# Tuning an antibody Fv against threonine synthase

This site on threonine synthase poses a mixed chemical problem. Leucine, isoleucine and phenylalanine side chains offer an oily patch, while lysines, arginines and glutamates lie close by. A binder has to cover the patch without burying an unpartnered charge or pressing like charges together.

Target sequence: MKLLMCLNCNDVFSLDMYEKGCSCGRSKGKYINQQLAEYTGEFALPLGFTNSSLIQAIKHQPNEGMGKEFTAFVIPKNCETFFKRF

Starting binder: VH: EVQLVESGGGLVQPGGSLRLSCAASEFTFSNYHMSWVRQAPGKGLEWVSVIIVRGDISYADSVKGRFTISRDNSKNTLYLQMNSLRAEDTGVYYCARYDTDPNQYWGQGTLVTVSS VL: DIQMTQSPSSLSASVGDRVTITCQASQDRWFDVNWYQQKPGKAPKLLIFDTSVRATGVPSRFSASGSGTDFTFTISSLQPEDIATYYCHQTYNLRITFGQGTRLEIK

This is the structural model for those sequences.
Amino acid sequence: MKLLMCLNCNDVFSLDMYEKGCSCGRSKGKYINQQLAEYTGEFALPLGFTNSSLIQAIKHQPNEGMGKEFTAFVIPKNCETFFKRF
Amino acid sequence: EVQLVESGGGLVQPGGSLRLSCAASEFTFSNYHMSWVRQAPGKGLEWVSVIIVRGDISYADSVKGRFTISRDNSKNTLYLQMNSLRAEDTGVYYCARYDTDPNQYWGQGTLVTVSS
Amino acid sequence: DIQMTQSPSSLSASVGDRVTITCQASQDRWFDVNWYQQKPGKAPKLLIFDTSVRATGVPSRFSASGSGTDFTFTISSLQPEDIATYYCHQTYNLRITFGQGTRLEIK
């Protein structure tokens, strides 16, 4: 799943087929289609997480507390499916 | 440094075909989005087509269905197959490399003349 | 497609003058506007990207700003070598649009 973080306001948000922005308005992004996403902004940081790590966390949730952790990662600048608008 | 050299332009009659080539050197060709941009004599720049790194393609409405962009990463070459040419397709055709860095590179262009 | 409406279409100014060119997008572009210079008989050259960031080697007399739909490009002190046509540019949904161009001449 693709996410965008703004390093100026620390907002983290999921993308949609429409342009979405952070709270400060300096980072924006959208899906172009089912496989591709684009983003813009000087402070924009593309993120993702593995669906499998989330499934494991769901299956092993504790009865109380903050819950089971799952894995997220920073997406590199040369990602084929999520790239800065040129 | 980075070089983009277009070739294949020339004089062609309406309804004819041409294939343009753009030879790329001094960079890892497969890592970059590539585009064709044209300019009619005395007019502004008009985008024609783009192919992104993954291979997804987009065309300007004015050329869709008539032009085909492609790339051969083993030859470091970008292509534009132009079919059903019209007088309005006359112009200089530039090959351009787009990336997320501040550097962008353009070739010097090749002239296409479509004249009856 | 997003239209980029550039103004003026041509401009004549003296060496040392401040020159301003505007570009209006048909919908919000935010920080996605680039500016190109094209000298006669040459390929276009990127001057400004991400609305306001100078490309490598571009003199400090070139600047740009804007957000939303309204963008400006400025030459603070016009030099003889700045004779060119200037274009704004944007990309959205893998589709690229240029402004109509502004032809700049020296008086």

All structures and effects on binding here are computed estimates, and none has been tested by experiment. Binder residues are marked heavy or light, and numbering runs sequentially along each chain instead of following an antibody scheme. Each trial is compared with the parent, the best design up to that point.

## Trial 1: light D50→Q

Is light D50→Q an upgrade over the parent for predicted binding?

Result: No, it is predicted to be a large downgrade. In the parent, light D50 in CDR-L2 forms a salt bridge with target K84. Glutamine can hydrogen-bond but has no negative charge to offer the lysine, which may explain the loss. The variant cannot be placed reliably on the target, and the parent stays.

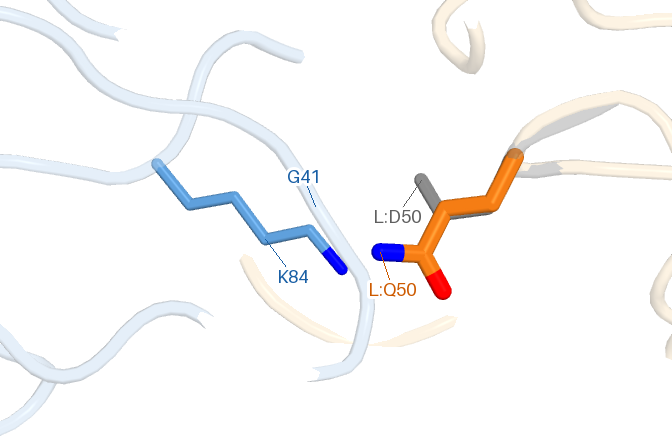
Light D50→Q is laid onto the parent's pose, with the old side chain gray, the new one orange, and target G41 and K84 blue. These views use one predicted model apiece and draw its polar contacts as dashes; the discussion ignores those that don't recur across predictions.

## Trial 2: light D32→G

What verdict would you give light D32→G for binding the target?

Result: Unfavourable; predicted binding falls sharply. Light D32, in CDR-L1, hydrogen-bonds to target T40, forms a salt bridge with target R85 and rests against both. Glycine removes the side chain and may also make the loop more flexible. No dependable bound structure emerges, and the mutation is dropped.

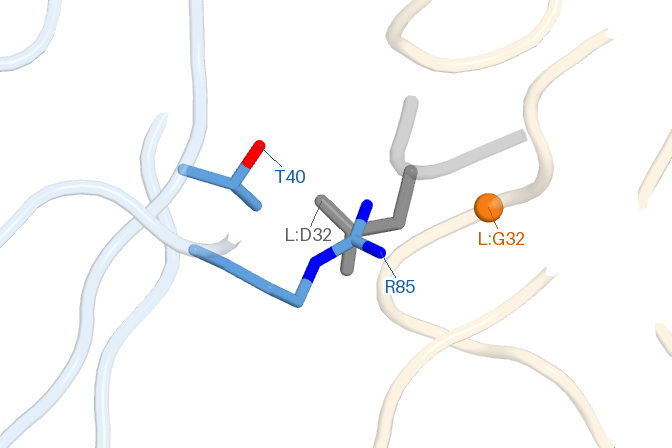
Light D32→G is shown with target T40 and R85.

## Trial 3: heavy I52→Y

If the heavy I52→Y variant were made, would it lose grip on the target?

Result: Yes, its grip is expected to loosen greatly. Heavy I52, in CDR-H2, sits against the hydrophobic target residues L36 and F83. Tyrosine's broad ring and hydroxyl may fit poorly where a compact, branched side chain lies, although the variant's placement is too uncertain to confirm this. Isoleucine stays.

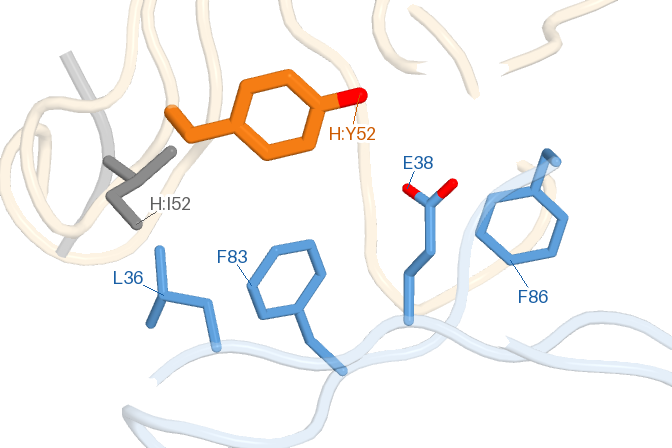
Heavy I52→Y is shown with target L36, E38, F83 and F86.

## Trial 4: heavy I52→K

Plainly put, does heavy I52→K help or harm binding?

Result: It harms predicted binding badly. Lysine brings a positive charge to the spot where isoleucine meets target L36 and F83, and neither can replace the water that a buried charge gives up. That is a likely cost, but the model yields no trustworthy arrangement to inspect. The parent is kept.

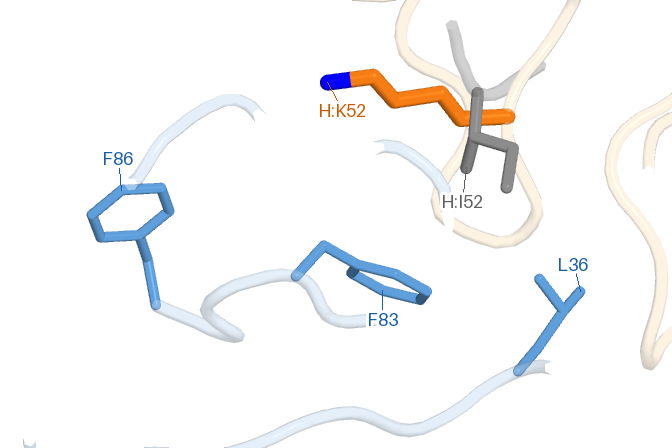
Heavy I52→K is shown with target L36, F83 and F86.

## Trial 5: light F31→I

What happens to binding if we go with light F31→I?

Result: It is predicted to improve, and the variant becomes the parent. Light F31 in CDR-L1 leans on target R26, whereas isoleucine only grazes target K28.

More changes occur around it. Light W30 gains contact with target K20 and G21, and heavy I52 reaches target F86. Light R29 no longer sits near the like charge of target R85, while light D32 gives up its packing and salt bridge with that arginine. The benefit probably comes from this resettling of the interface more than from isoleucine's own contact.

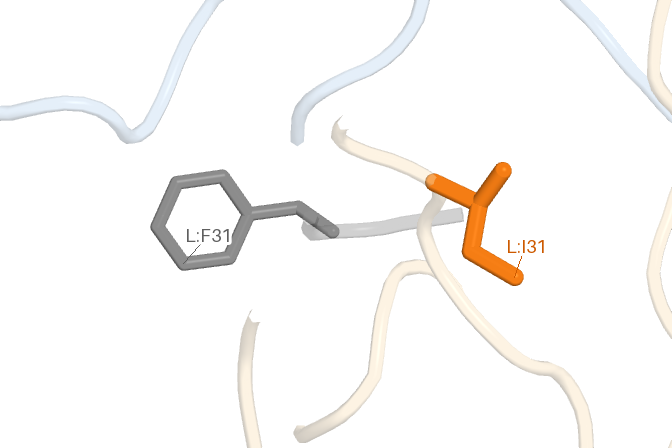
Light F31→I is shown with the old binder laid onto the new pose and no target residue close enough to draw.

## Trial 6: heavy I52→L and light R29→L

Is heavy I52→L with light R29→L an upgrade over the parent?

Result: No, the pair is a steep downgrade in predicted binding and is discarded. Heavy I52 now touches target L36, F83 and F86, while light R29 in CDR-L1 merely brushes target E19. The variant finds no convincing position on the target. Leucine branches differently from isoleucine, which could spoil the heavy-chain fit, and it removes a charge from the light chain. Neither mutation can be blamed alone.

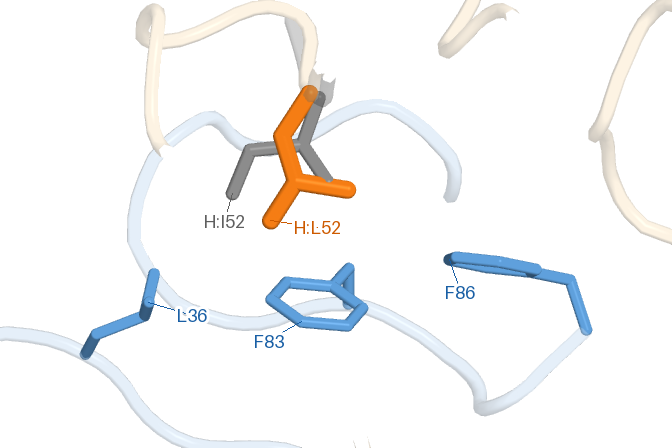
Heavy I52→L is laid onto the parent's pose beside target L36, F83 and F86.

## Trial 7: light D32→N

What is your verdict on light D32→N for binding?

Result: Unfavourable; computed binding goes far down, so aspartate stays. In this parent, light D32 forms a salt bridge with target K28 and hydrogen-bonds to target T40 and the backbone of target G41. Asparagine keeps only the interactions with target T40.

Light D50 gains a hydrogen bond to target T40 but leaves target E42. Heavy I52 also loses target F86, and light Y92 loses target R85. Because asparagine is so close to aspartate in size, the result suggests that charge and hydrogen-bond acceptance matter here.

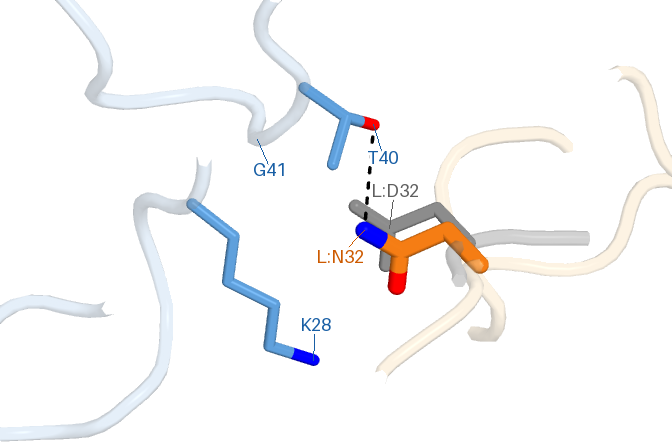
Light D32→N is shown with target K28, T40 and G41.

## Trial 8: heavy Y98→V and light V53→I

Would a variant with heavy Y98→V and light V53→I lose grip on the target?

Result: Yes, its modelled grip loosens a great deal, and the parent stays. Heavy position 98 in CDR-H3 still touches target F86, and light position 53 in CDR-L2 still touches target E42. However, light D32 loses its hydrogen bond to the backbone of target G41, and light D50 comes away from target E42. Shrinking one side chain while enlarging the other may displace these aspartates, but the effects of the mutations cannot be separated.

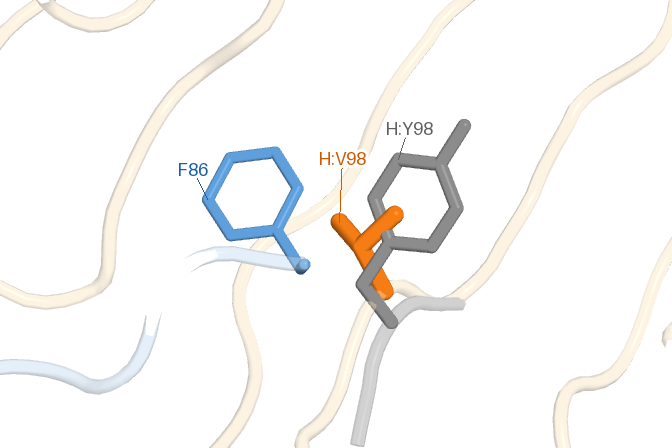
Heavy Y98→V is shown with target F86.

## Trial 9: light D32→E

Does light D32→E help or harm the binder's hold?

Result: It harms the predicted hold severely and is not kept. Glutamate preserves the charge but is longer by a methylene group, and no reliable complex is obtained. Alongside the glycine and asparagine results, this suggests that the niche formed by target K28, T40 and G41 needs both aspartate's charge and its short reach.

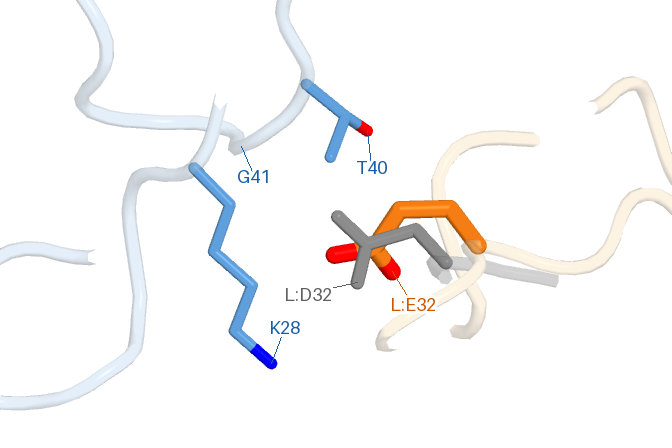
Light D32→E is shown with target K28, T40 and G41.

## Trial 10: light R29→K

What happens to binding with light R29→K?

Result: Very little; predicted binding is roughly unchanged. Arginine and lysine are both long and positive, and each only skims target E19. A conservative swap at so marginal a contact plausibly has little to alter. The parent keeps its arginine.

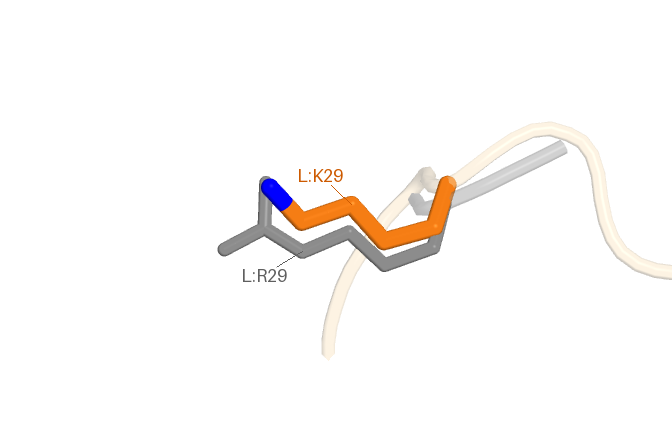
Light R29→K is shown with no target residue near enough to draw.

## Trial 11: light V53→G

Does light V53→G upgrade the parent's binding?

Result: No, the prediction is a downgrade. Light V53 rests against target E42, whereas glycine makes no lasting contact, and light D50 loses touch with that glutamate too. Even a charged residue has a carbon stem to pack against, and valine probably covers it while supporting its own loop. Valine is retained.

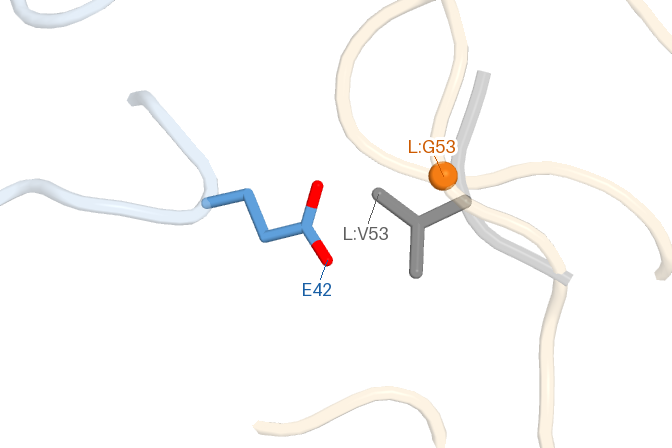
Light V53→G is shown with target E42.

## Trial 12: heavy Y98→R and light Y92→H

What verdict would you give heavy Y98→R together with light Y92→H?

Result: Favourable; predicted binding goes up, and both mutations enter the parent. Heavy R98 lies against target F86 as the tyrosine did, a role that suits arginine's long stem and flat, charged tip. In CDR-L3, light Y92 packs against target K30 and R85, while the smaller histidine instead hydrogen-bonds to target E19.

The CDR-L1 backbone also gains hydrogen bonds, from light W30 to target R85 and from light I31 to target K28. The new polar contacts may account for the gain, but neither mutation is tested alone.

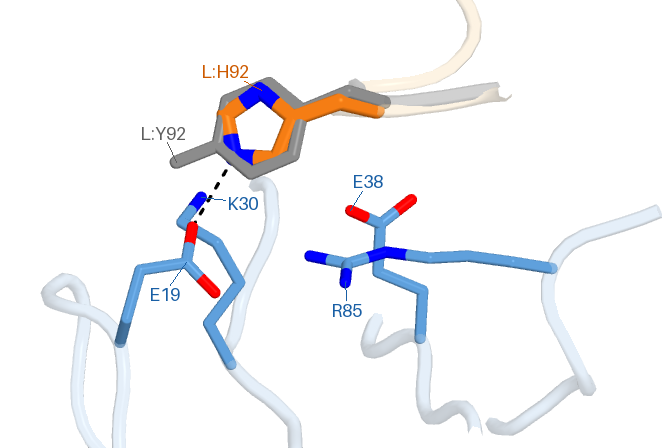
Light Y92→H is shown with target E19, K30, E38 and R85.

## Trial 13: heavy V53→T and light D50→K

If heavy V53→T and light D50→K were made together, would the binder lose grip?

Result: Yes, its grip is predicted to be far looser, and neither is kept. Heavy V53 in CDR-H2 hardly reaches target E80, while light D50 lies against target G41 and E42 and pairs with target K84. Threonine adds polarity at about the same size; lysine reverses a charge beside a target lysine. Repulsion is a reasonable suspect given trial 1, but the mutations come together and the variant has no credible bound structure.

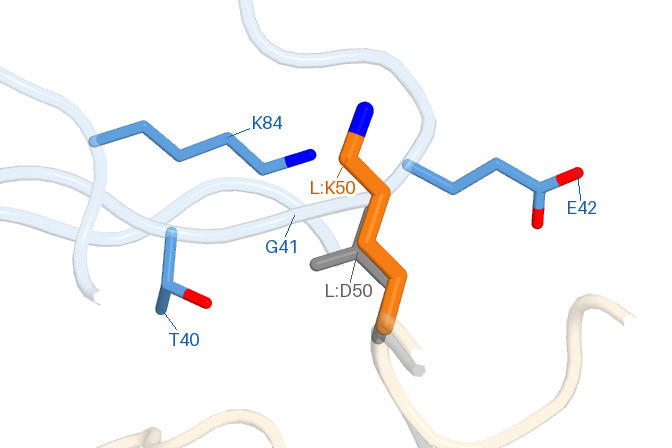
Light D50→K is laid onto the parent's pose beside target T40, G41, E42 and K84.

## Trial 14: heavy R54→H

In plain terms, does heavy R54→H help or harm binding?

Result: It harms computed binding, so arginine stays. Either residue at this CDR-H2 position touches target E80, but with histidine, heavy I52 loses target F86 and the light I31 backbone loses its hydrogen bond to target K28. Histidine is shorter and mostly neutral, so it may suit the acidic neighbour less well and shift how the binder sits.

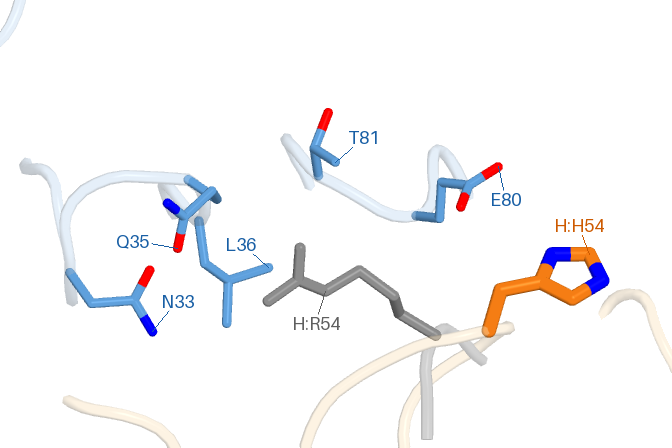
Heavy R54→H is shown with target N33, Q35, L36, E80 and T81.

## Trial 15: light W30→M

What happens to binding if we take light W30→M?

Result: It improves in the prediction, and methionine is carried forward. Like tryptophan, it lies along target E19, K20 and K28 and keeps the backbone hydrogen bond to target R85, though it no longer touches target G21. A flexible side chain may follow these long, charged residues more easily than a rigid ring, but the contacts alone do not explain the gain.

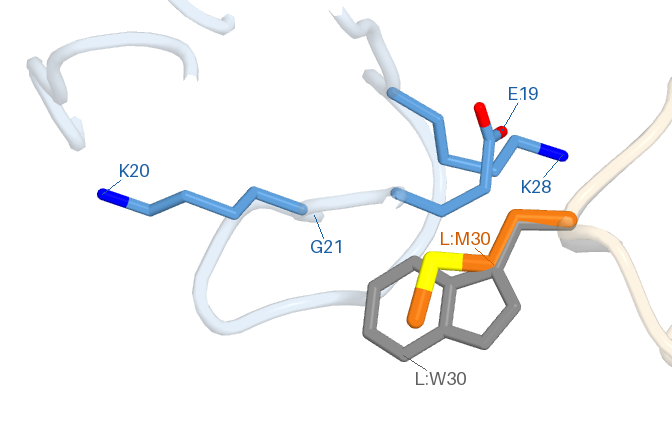
Light W30→M is shown with target E19, K20, G21 and K28.

## Trial 16: heavy T100→F

Is heavy T100→F an upgrade over the parent for binding?

Result: No, it is predicted to be a sideways move. Heavy T100 in CDR-H3 contacts target K84. Phenylalanine meets target K77 and N78 instead, and heavy V53 settles against target E80. The new contacts seem only to offset the lost one, and threonine stays.

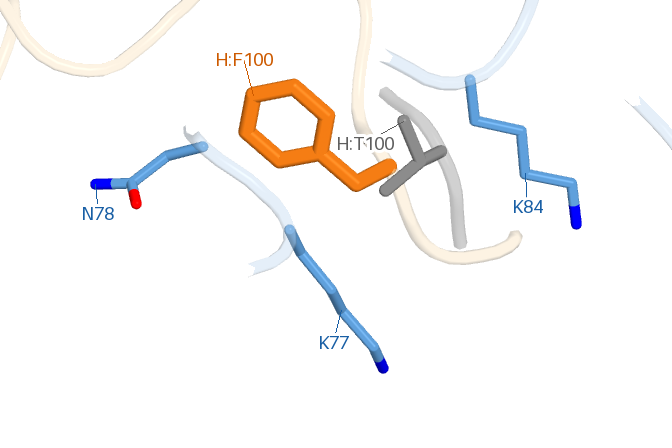
Heavy T100→F is shown with target K77, N78 and K84.

## The resulting design

The best design comes from trial 15 and carries heavy Y98→R with light W30→M, F31→I and Y92→H. It is predicted to bind far better than the starting design, with moderate confidence in the modelled interface.

Final binder: VH: EVQLVESGGGLVQPGGSLRLSCAASEFTFSNYHMSWVRQAPGKGLEWVSVIIVRGDISYADSVKGRFTISRDNSKNTLYLQMNSLRAEDTGVYYCARRDTDPNQYWGQGTLVTVSS VL: DIQMTQSPSSLSASVGDRVTITCQASQDRMIDVNWYQQKPGKAPKLLIFDTSVRATGVPSRFSASGSGTDFTFTISSLQPEDIATYYCHQTHNLRITFGQGTRLEIK

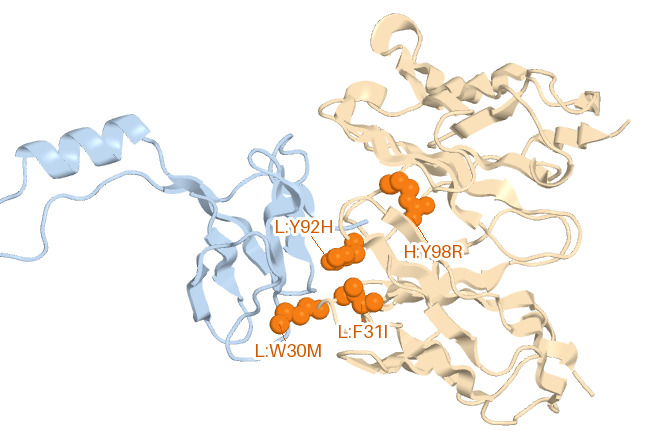
The whole final complex shows the target in pale blue and the binder in pale orange, with side chains that differ from the start as orange spheres.

## What this target wants from a binder

The predictions favour a largely hydrophobic cover over target I32, L36, F83 and F86, supplied by heavy H33, V50 and I52 with light L94 and I96. Heavy position 52 does best with isoleucine, so avoid a large polar ring or a positive charge there. Heavy R98, adopted together with light H92, also rests on target F86.

Around this patch, the models favour precisely placed polar groups: light D32 for target K28, T40 and G41, and light D50 for target K84. Avoid neutralising either aspartate or changing the length of light D32. Light T91 hydrogen-bonds to the backbone of target F86, and light N93 to target K30 and E38, though neither is varied here.

At the edges, the predictions prefer methionine and isoleucine to the original aromatics at light positions 30 and 31, arginine to histidine at heavy position 54, and valine to glycine at light position 53. Lysine at light position 29 and phenylalanine at heavy position 100 are tolerated but bring no expected gain.